The target is a bacterial addiction module antidote protein of the HigA family.

Target sequence: MVDRYPSGKIHRPPTHPGAILREDTLPELGLSVTAFARGIHASRQSVHKILAEKKGITPEMALKIGKFLGNGPTLWLKMQQAYDLYRAERAIADELETIDACRGQ

Starting nanobody, numbered sequentially along the chain: QVQLVESGGGLVQAGDSLRLSCAASGRYLWIYDRGWFRQALGKEREFVAVISWDGDITYYTDSVKGRFTISRDNAKNTVYLQMNSLKPEDTAVYYCARPNGLSGYRYLLSGSYAYWGQGTQVTVSS

Predicted structure:
């Protein structure tokens, strides 16, 4: 089968940054949720929601996490952005079909 | 679980080029910085280069700047070190490494790295 346009509409959801924290980062560093929450000056409830992928990482939270973990905010922000764009694209797919490029060729 | 394997070393003449590869296996490798170190006979292991998870930030020890280029291909879980204009003082065993945490560019010392390859020998004759 030859696909002139790549099958991008059938793509895996980007990984939520909470999954990385839950499955890799916190275990690798031996950090409990309580210790992590204290380190980034956030409530345990807020951290649990992020780890459950029910809450996104805001720029402010990305700065706190990046400072505490030492890797800066960019990884966390880019992962969250990719996740949010994926969900938004699916949520407004019909509307996007009605928006024309401003330079109609 | 994390395994790193270097390849591409060899015996070359001064002025030659070599490209080292570091193939990695393990989960979430794309989120980690990766570094190259080297150890000459009778010396301590020293930092050579590091590349950030997304490839945007690189840092090199002074003696290799302009001659060595670190790069990565996350689809292949592989990091490269292109070594141009090789000199006899570049002779060493070269190791690739993954940091303990998520930020290797903050830690230029070997103690900041938890996972190491077996090393590959580079020998540069006059």
């Amino acid at each position: 089968m030859v696909d002139r346009y790549p099958s991008g509409k059938i793509h895996r959801p980007p990984t939520h940054p909470g999954a990385i924290l839950r499955e890799d980062t916190l275990p690798e560093l031996g950090l409990s949720v309580t210790a992590f929450a204290r380190g980034i000056h956030a409530s345990r409830q807020s951290v649990h929601k992020i780890l459950a992928e029910k809450k996104g990482i805001t720029p402010e939270m990305a700065l706190k996490i990046g400072k505490f973990l030492g890797n800066g905010p960019t990884l966390w922000l880019k992962m969250q952005q990719a996740y949010d764009l994926y969900r938004a694209e699916r949520a407004i797919a019909d509307e996007l079909e009605t928006i024309d490029a401003c330079r109609g060729q | 679980q994390v395994q790193l394997v270097e390849s591409g070393g060899g015996l070359v003449q001064a002025g030659d080029s070599l490209r080292l590869s570091c193939a990695a296996s393990g989960r979430y490798l794309w989120i980690y910085d990766r570094g190259w170190f080297r150890q000459a006979l009778g010396k301590e292991r020293e930092f050579v280069a590091v590349i950030s998870w997304d490839g945007d930030i690189t840092y090199y020890t002074d003696s290799v700047k302009g001659r060595f280029t670190i790069s990565r291909d996350n689809a292949k879980n592989t990091v490269y070190l292109q070594m141009n204009s090789l000199k006899p003082e570049d002779t060493a065993v070269y190791y690739c490494a993954r940091p303990n945490g998520l930020s290797g560019y903050r830690y230029l010392l070997s103690g900041s790295y938890a996972y190491w390859g077996q090393g590959t020998q580079v020998t540069v004759s006059s």

All the structures and binding changes below were computed, and none was measured.

The first mutant, Ile31→Met + Gly101→Val, left computed binding about level. In CDR1, Met31 kept the contact with target Leu75 and also reached Ile20. In CDR3, Val101 packed against target Glu28 and Leu29, with a backbone hydrogen bond to Glu28. The extra contacts brought no net gain, so the starting nanobody remained the working design.

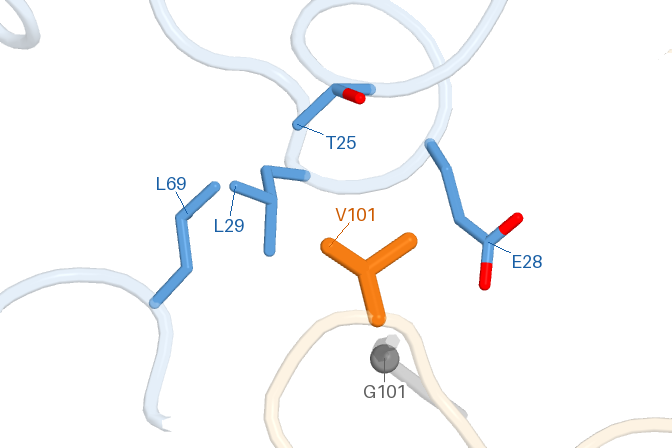
Gly101→Val near target Thr25, Glu28, Leu29 and Leu69, with the old side chain gray, the new one orange and target residues blue. In every panel, a dashed line is a polar contact in that particular model; a bond that most other predictions lack is treated as absent in the text.

Asn100→Arg + Leu109→Gly came out ahead in the prediction and became the working design. Neither CDR3 position did much directly: Arg100 only brushed target Glu28 and Leu29, and position 109 had no lasting contact before or after. The binder's Arg106 did gain a hydrogen bond to the backbone of target Gly70. The loop may have settled differently, but neither swap can be credited alone.

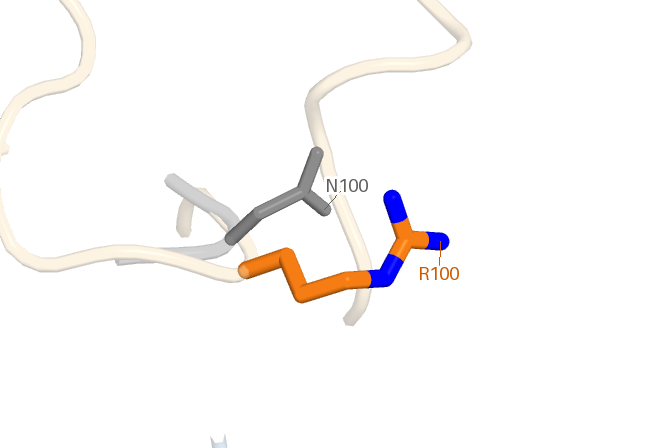
Asn100→Arg, with no target residue close enough to draw.

With Ser103→Arg + Gly104→Leu, computed binding went down. Arg103 lay against target Gly70 as the serine had, and Leu104 grazed Gly70 and Asn71. The pose shifted, bringing the binder's Trp53 against target Lys78 but costing the Arg106 hydrogen bond and the packing of Tyr115 on target Glu28. The pair was not kept.

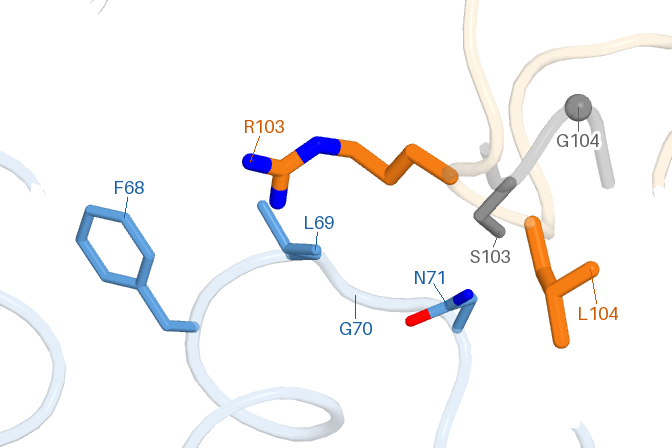
Ser103→Arg + Gly104→Leu beside target Phe68, Leu69, Gly70 and Asn71.

The calculation strongly disfavored Trp53→Leu + Ser103→Lys + Tyr115→Asp and gave no reliable binding pose. Previously, Trp53 in CDR2 had covered target Thr74 and Leu75, Ser103 had touched Gly70, and Tyr115 in CDR3 had hydrogen-bonded to Glu28. Losing two aromatic rings and putting an acid near a glutamate could both have hurt.

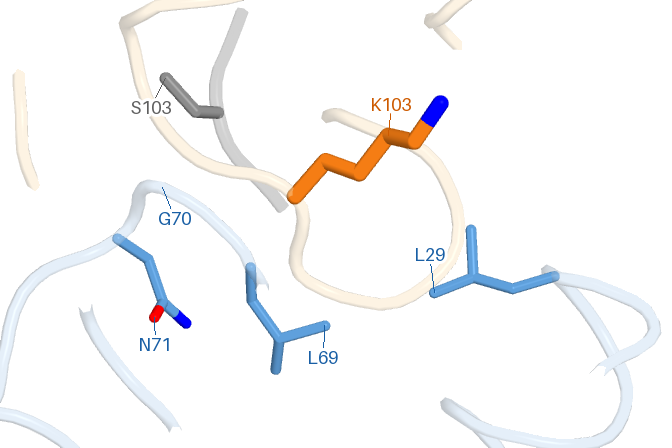
Ser103→Lys with target Leu29, Leu69, Gly70 and Asn71.

Tyr32→Arg + Arg100→Pro was expected to be a weaker binder. Tyr32 in CDR1 had packed on target Asp24 and hydrogen-bonded to it, whereas Arg32 formed salt bridges with both Asp24 and Glu28. Pro100 hardly reached the target. The binder's Trp53 and Asp54 engaged target Lys78, but Trp30 came off Leu75. Exposed salt bridges may have been poor compensation for aromatic packing, though the proline could also have constrained CDR3.

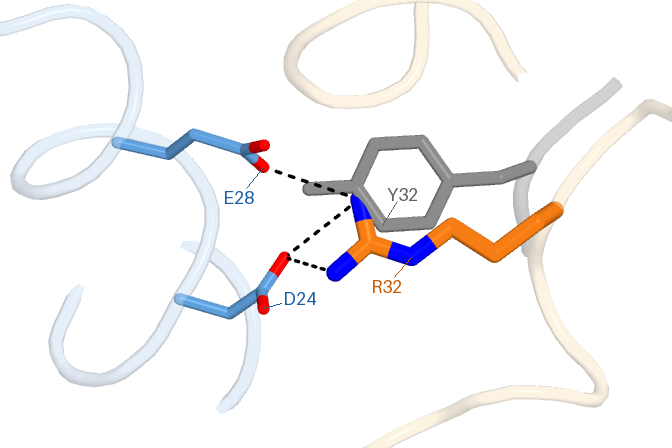
Tyr32→Arg facing target Asp24 and Glu28.

Next came Asp33→Ser + Ser103→Arg + Gly104→Leu, which the calculation favored and which became the working design. Arg103 again rested on target Gly70, Leu104 grazed it, and the Arg106 hydrogen bond was again lost. Since the same CDR3 pair had fallen behind without it, Asp33→Ser made the difference in this combination. Position 33 in CDR1 had no stable target contact in either form, so the effect was presumably indirect, perhaps through loop shape or the removal of a negative charge.

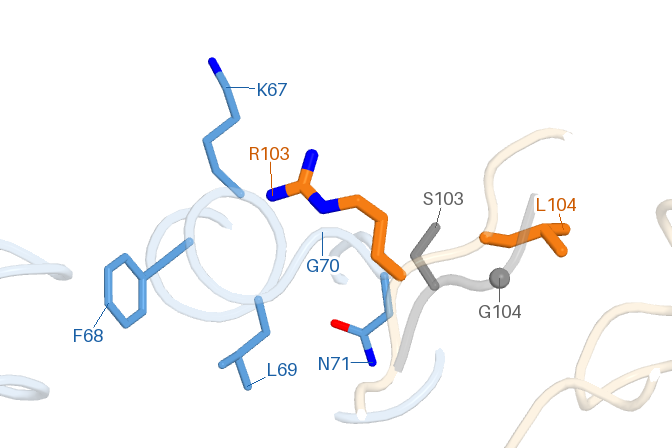
Ser103→Arg + Gly104→Leu alongside the target stretch from Lys67 to Asn71.

Tyr28→Arg + Tyr32→Leu fell far behind in the prediction, with no trustworthy pose. Tyr28 in CDR1 had packed on target Ile20 and Asp24 while hydrogen-bonding to Glu23, and Tyr32 had also held Asp24. Removing both tyrosines probably took away much of the grip on this target helix.

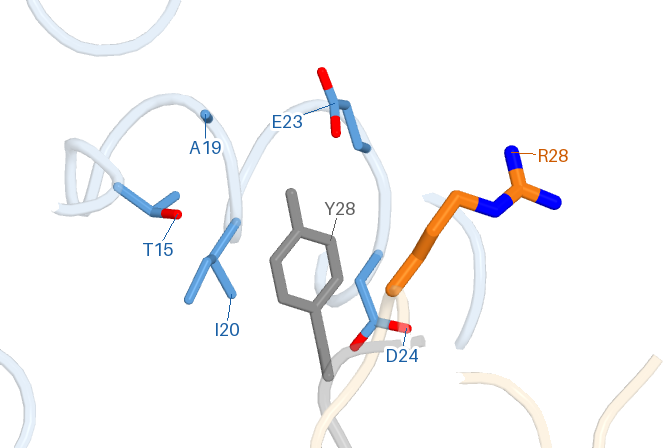
Tyr28→Arg laid onto the earlier design's pose, near target Ile20, Glu23 and Asp24.

For Leu102→Phe + Tyr115→Gly, computed binding dropped sharply. Leu102 in CDR3 had nestled against target Thr25, Asn71 and Trp76, and the larger phenylalanine traded Trp76 for Leu69. Gly115 lost both the hydrogen bond and the packing with target Glu28. Either change could have been responsible.

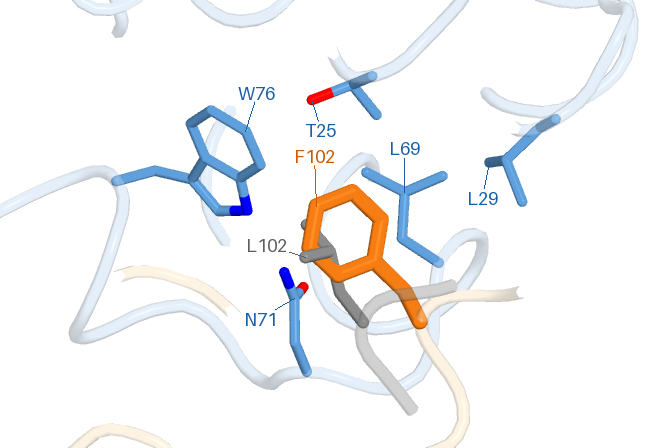
Leu102→Phe among target Thr25, Leu29, Leu69, Asn71 and Trp76.

Trp30→Met on its own was expected to be a much weaker binder. The CDR1 tryptophan had spanned target Leu75 and Met79, while methionine made no persistent contact. The binder's Tyr115 also lost its packing on target Glu28, which Arg100 picked up. Being hydrophobic was apparently not enough here, and the broad, rigid indole seemed to matter.

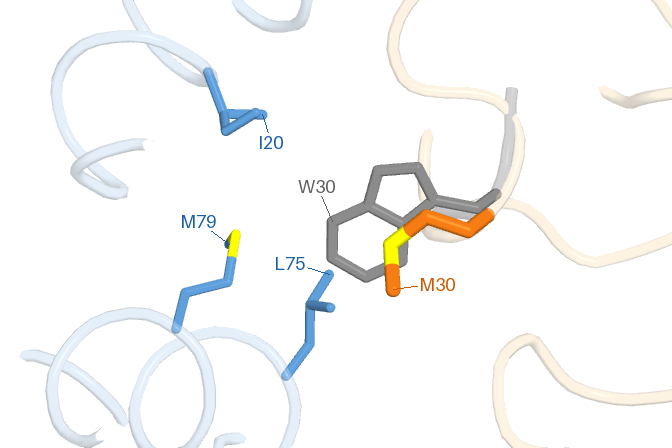
Trp30→Met near target Ile20, Leu75 and Met79.

Computed binding went up with Tyr107→Leu, and the swap joined the working design. Neither residue at this CDR3 position held on to the target. Nearby, however, the binder's Arg103 gained a backbone-to-backbone hydrogen bond with target Leu69, and Tyr105 packed on Gly70. The leucine probably helped the loop lie more closely against the target.

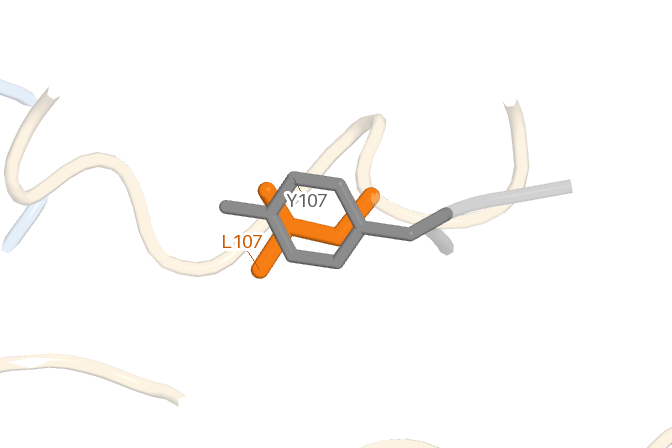
Tyr107→Leu, with no target residue near enough to show.

Trp30→Ser + Leu104→Asp was heavily disfavored by the calculation. Ser30 gave up the contacts with target Leu75 and Met79. Asp104 still touched target Asn71 but lacked the backbone hydrogen bond that Leu104 had by then formed with Gly70. The damage spread along CDR3: Arg98 lost its salt bridge to target Glu28, Tyr115 its packing there, and Arg103 its bond to Leu69. A new contact between Trp53 and target Lys78 did not make up for this.

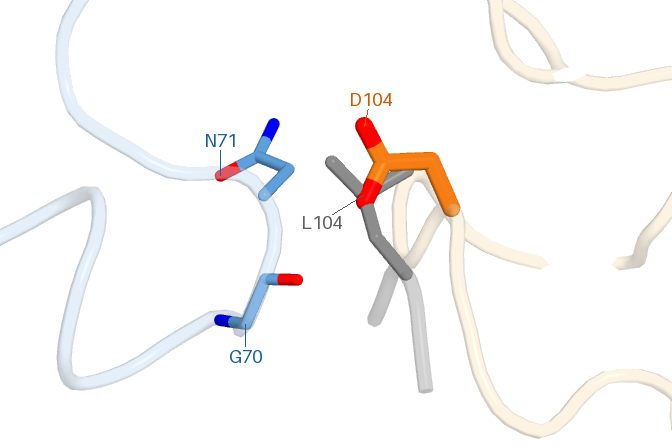
Leu104→Asp next to target Gly70 and Asn71.

Ser112→Glu made no real difference to predicted binding and was not carried forward. This CDR3 position had no regular contact with the target either way, which may explain why it tolerated a charge.

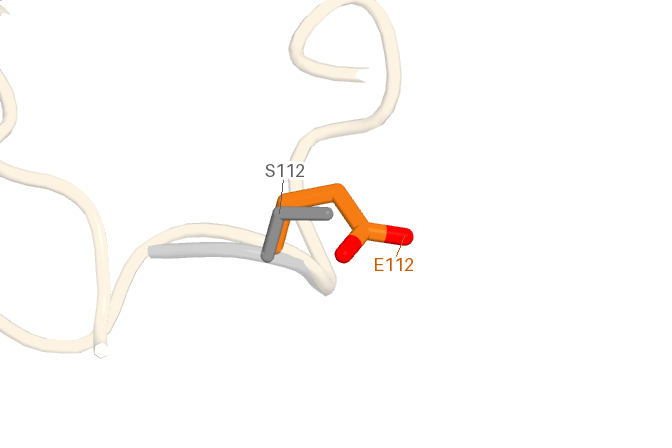
Ser112→Glu, with no target residue within drawing range.

The single swap Leu102→Asn sent computed binding far down. Asparagine hydrogen-bonded to target Asn71 but lost the packing on Trp76, and the binder's Arg103 let go of the target Leu69 backbone. A polar amide seemed a poor substitute for a nonpolar side chain against that tryptophan, even with a new hydrogen bond.

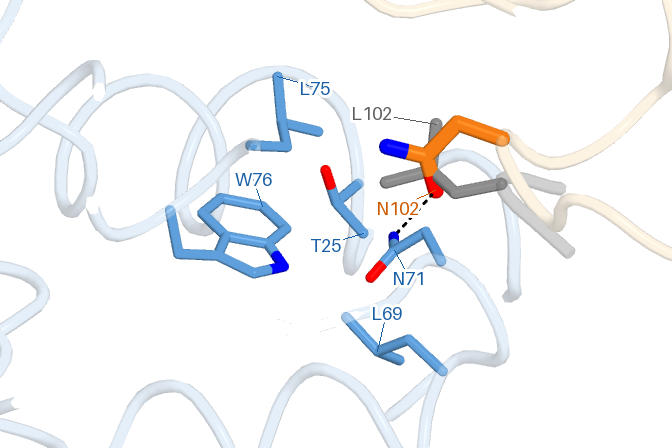
Leu102→Asn surrounded by target Thr25, Leu69, Asn71, Leu75 and Trp76.

Tried alone, Trp53→Leu came out well behind in the prediction. Leucine still touched target Leu75 but no longer reached Thr74. As at position 30, the wide ring probably covered a stretch of helix that a smaller side chain could not.

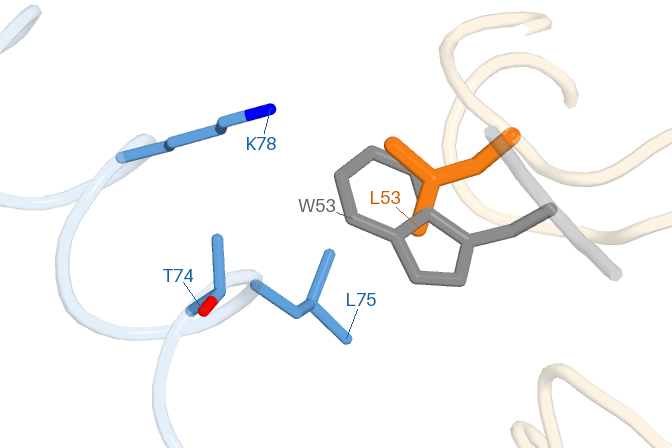
Trp53→Leu opposite target Thr74, Leu75 and Lys78.

The calculation disfavored Trp53→Asp + Arg100→Lys + Arg103→His. Asp53 lost target Thr74 and only skimmed Leu75, while Lys100 stayed at the fringe, near Leu29. His103 kept the backbone bond to target Leu69 and added packing on Gly70. The missing tryptophan was the likeliest cause, although the contacts do not explain why this drop was milder than with Trp53→Leu.

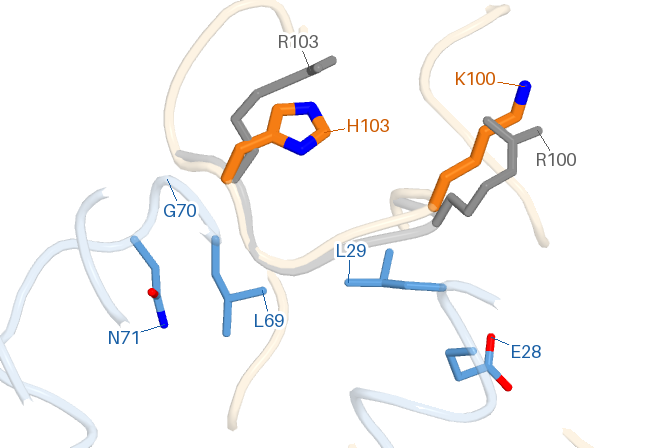
Arg103→His + Arg100→Lys near target Glu28, Leu29, Leu69, Gly70 and Asn71.

Combining Tyr32→Arg + Leu102→Asn gave what was expected to be a far weaker binder. Arg32 again bridged target Asp24 and Glu28, and Asn102 bonded to Asn71 and touched Leu75 but not Trp76. Elsewhere, the binder's Trp53 reached target Lys78 and Gly101 bonded to Glu28, while Trp30 lost Leu75 and Arg103 lost Leu69. The added polar contacts did not rescue a swap at 102 that had already been costly alone.

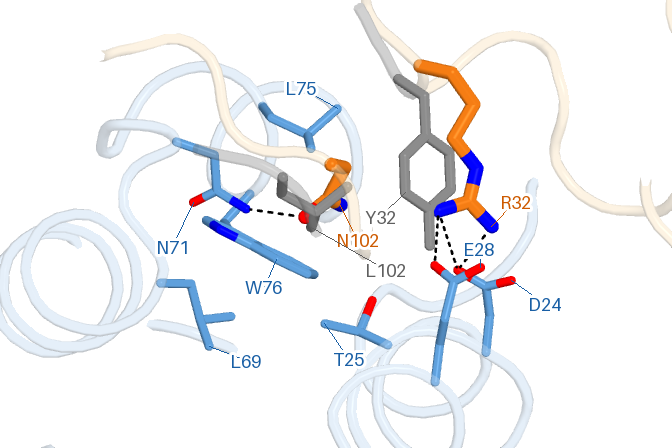
Leu102→Asn + Tyr32→Arg with target Asp24, Glu28, Asn71, Leu75 and Trp76.

Under Tyr28→His, computed binding fell steeply. Histidine kept the contact with target Ile20 and hydrogen-bonded to Thr15, but it abandoned Glu23 and Asp24. The bond from the binder's Arg103 to target Leu69 also disappeared. The smaller, more polar ring apparently could not reproduce the tyrosine's fit along the helix.

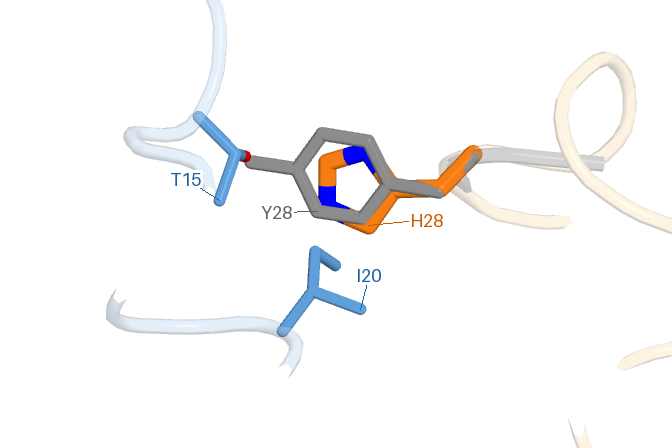
Tyr28→His by target Thr15 and Ile20, with the old binder laid onto the new pose.

Tyr28→Phe + Trp30→Ser + Arg106→Gly came out behind in the prediction. Phe28 packed on target Ile20, Glu23 and Asp24 but, lacking a hydroxyl, could not hydrogen-bond to Glu23. Ser30 again lost target Leu75 and Met79, the binder's Ile31 slipped off Ile20, and position 106 had no firm contact before or after. The loss was smaller than in the other Trp30 mutants, for reasons the contacts do not reveal.

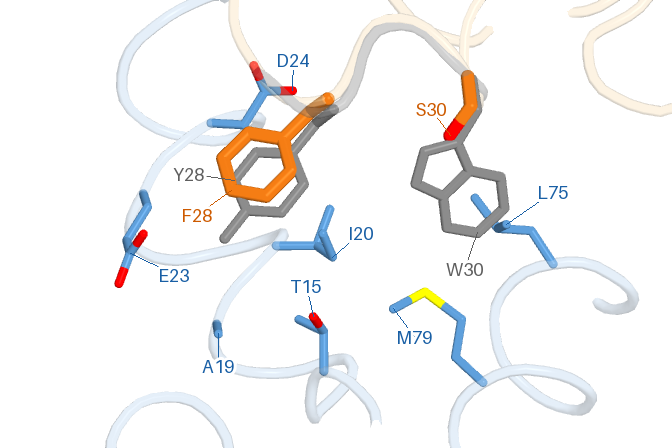
Tyr28→Phe + Trp30→Ser with target Ile20, Glu23, Asp24, Leu75 and Met79.

The best design overall was the one completed by Tyr107→Leu, which also carried Asp33→Ser, Asn100→Arg, Ser103→Arg, Gly104→Leu and Leu109→Gly. It was expected to be a much stronger binder than the starting nanobody, and its interface was modelled with confidence.

Final sequence: QVQLVESGGGLVQAGDSLRLSCAASGRYLWIYSRGWFRQALGKEREFVAVISWDGDITYYTDSVKGRFTISRDNAKNTVYLQMNSLKPEDTAVYYCARPRGLRLYRLLGSGSYAYWGQGTQVTVSS

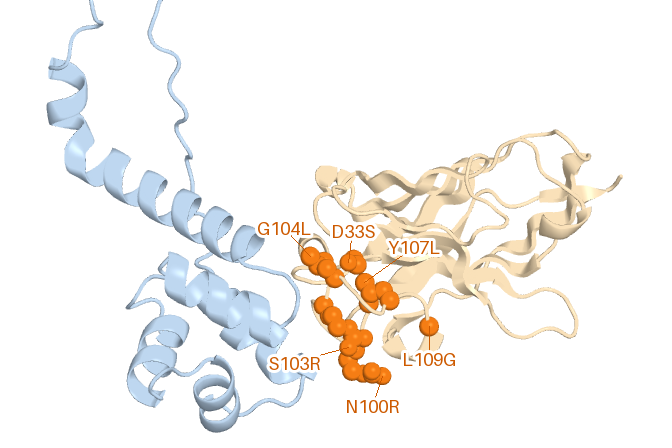
The whole final complex, with the target pale blue, the binder pale orange and the side chains that differ from the start as orange spheres.

On this target, the predictions favored large aromatics against the helices: Tyr28 on target Ile20, Glu23 and Asp24, Trp30 on Leu75 and Met79, and Trp53 on Thr74 and Leu75. They also favored leucine at 102, against target Asn71 and Trp76. Single swaps supported all four choices. Tyr32 on target Asp24 and Tyr115 on Glu28 looked worth keeping too, though they were changed only in combinations. The binder's Arg27 and Arg98 added salt bridges to target Glu23 and Glu28, and Ile31 packed on Ile20 and Leu75.

The predicted gains came from leaving those anchors alone and changing positions with little direct contact, ending with CDR3 residues 103 to 105 lying along target Leu69 to Asn71, held partly by backbone hydrogen bonds. The calculations argued against shrinking the aromatics, making position 102 polar, or giving up packing for an extra salt bridge or hydrogen bond.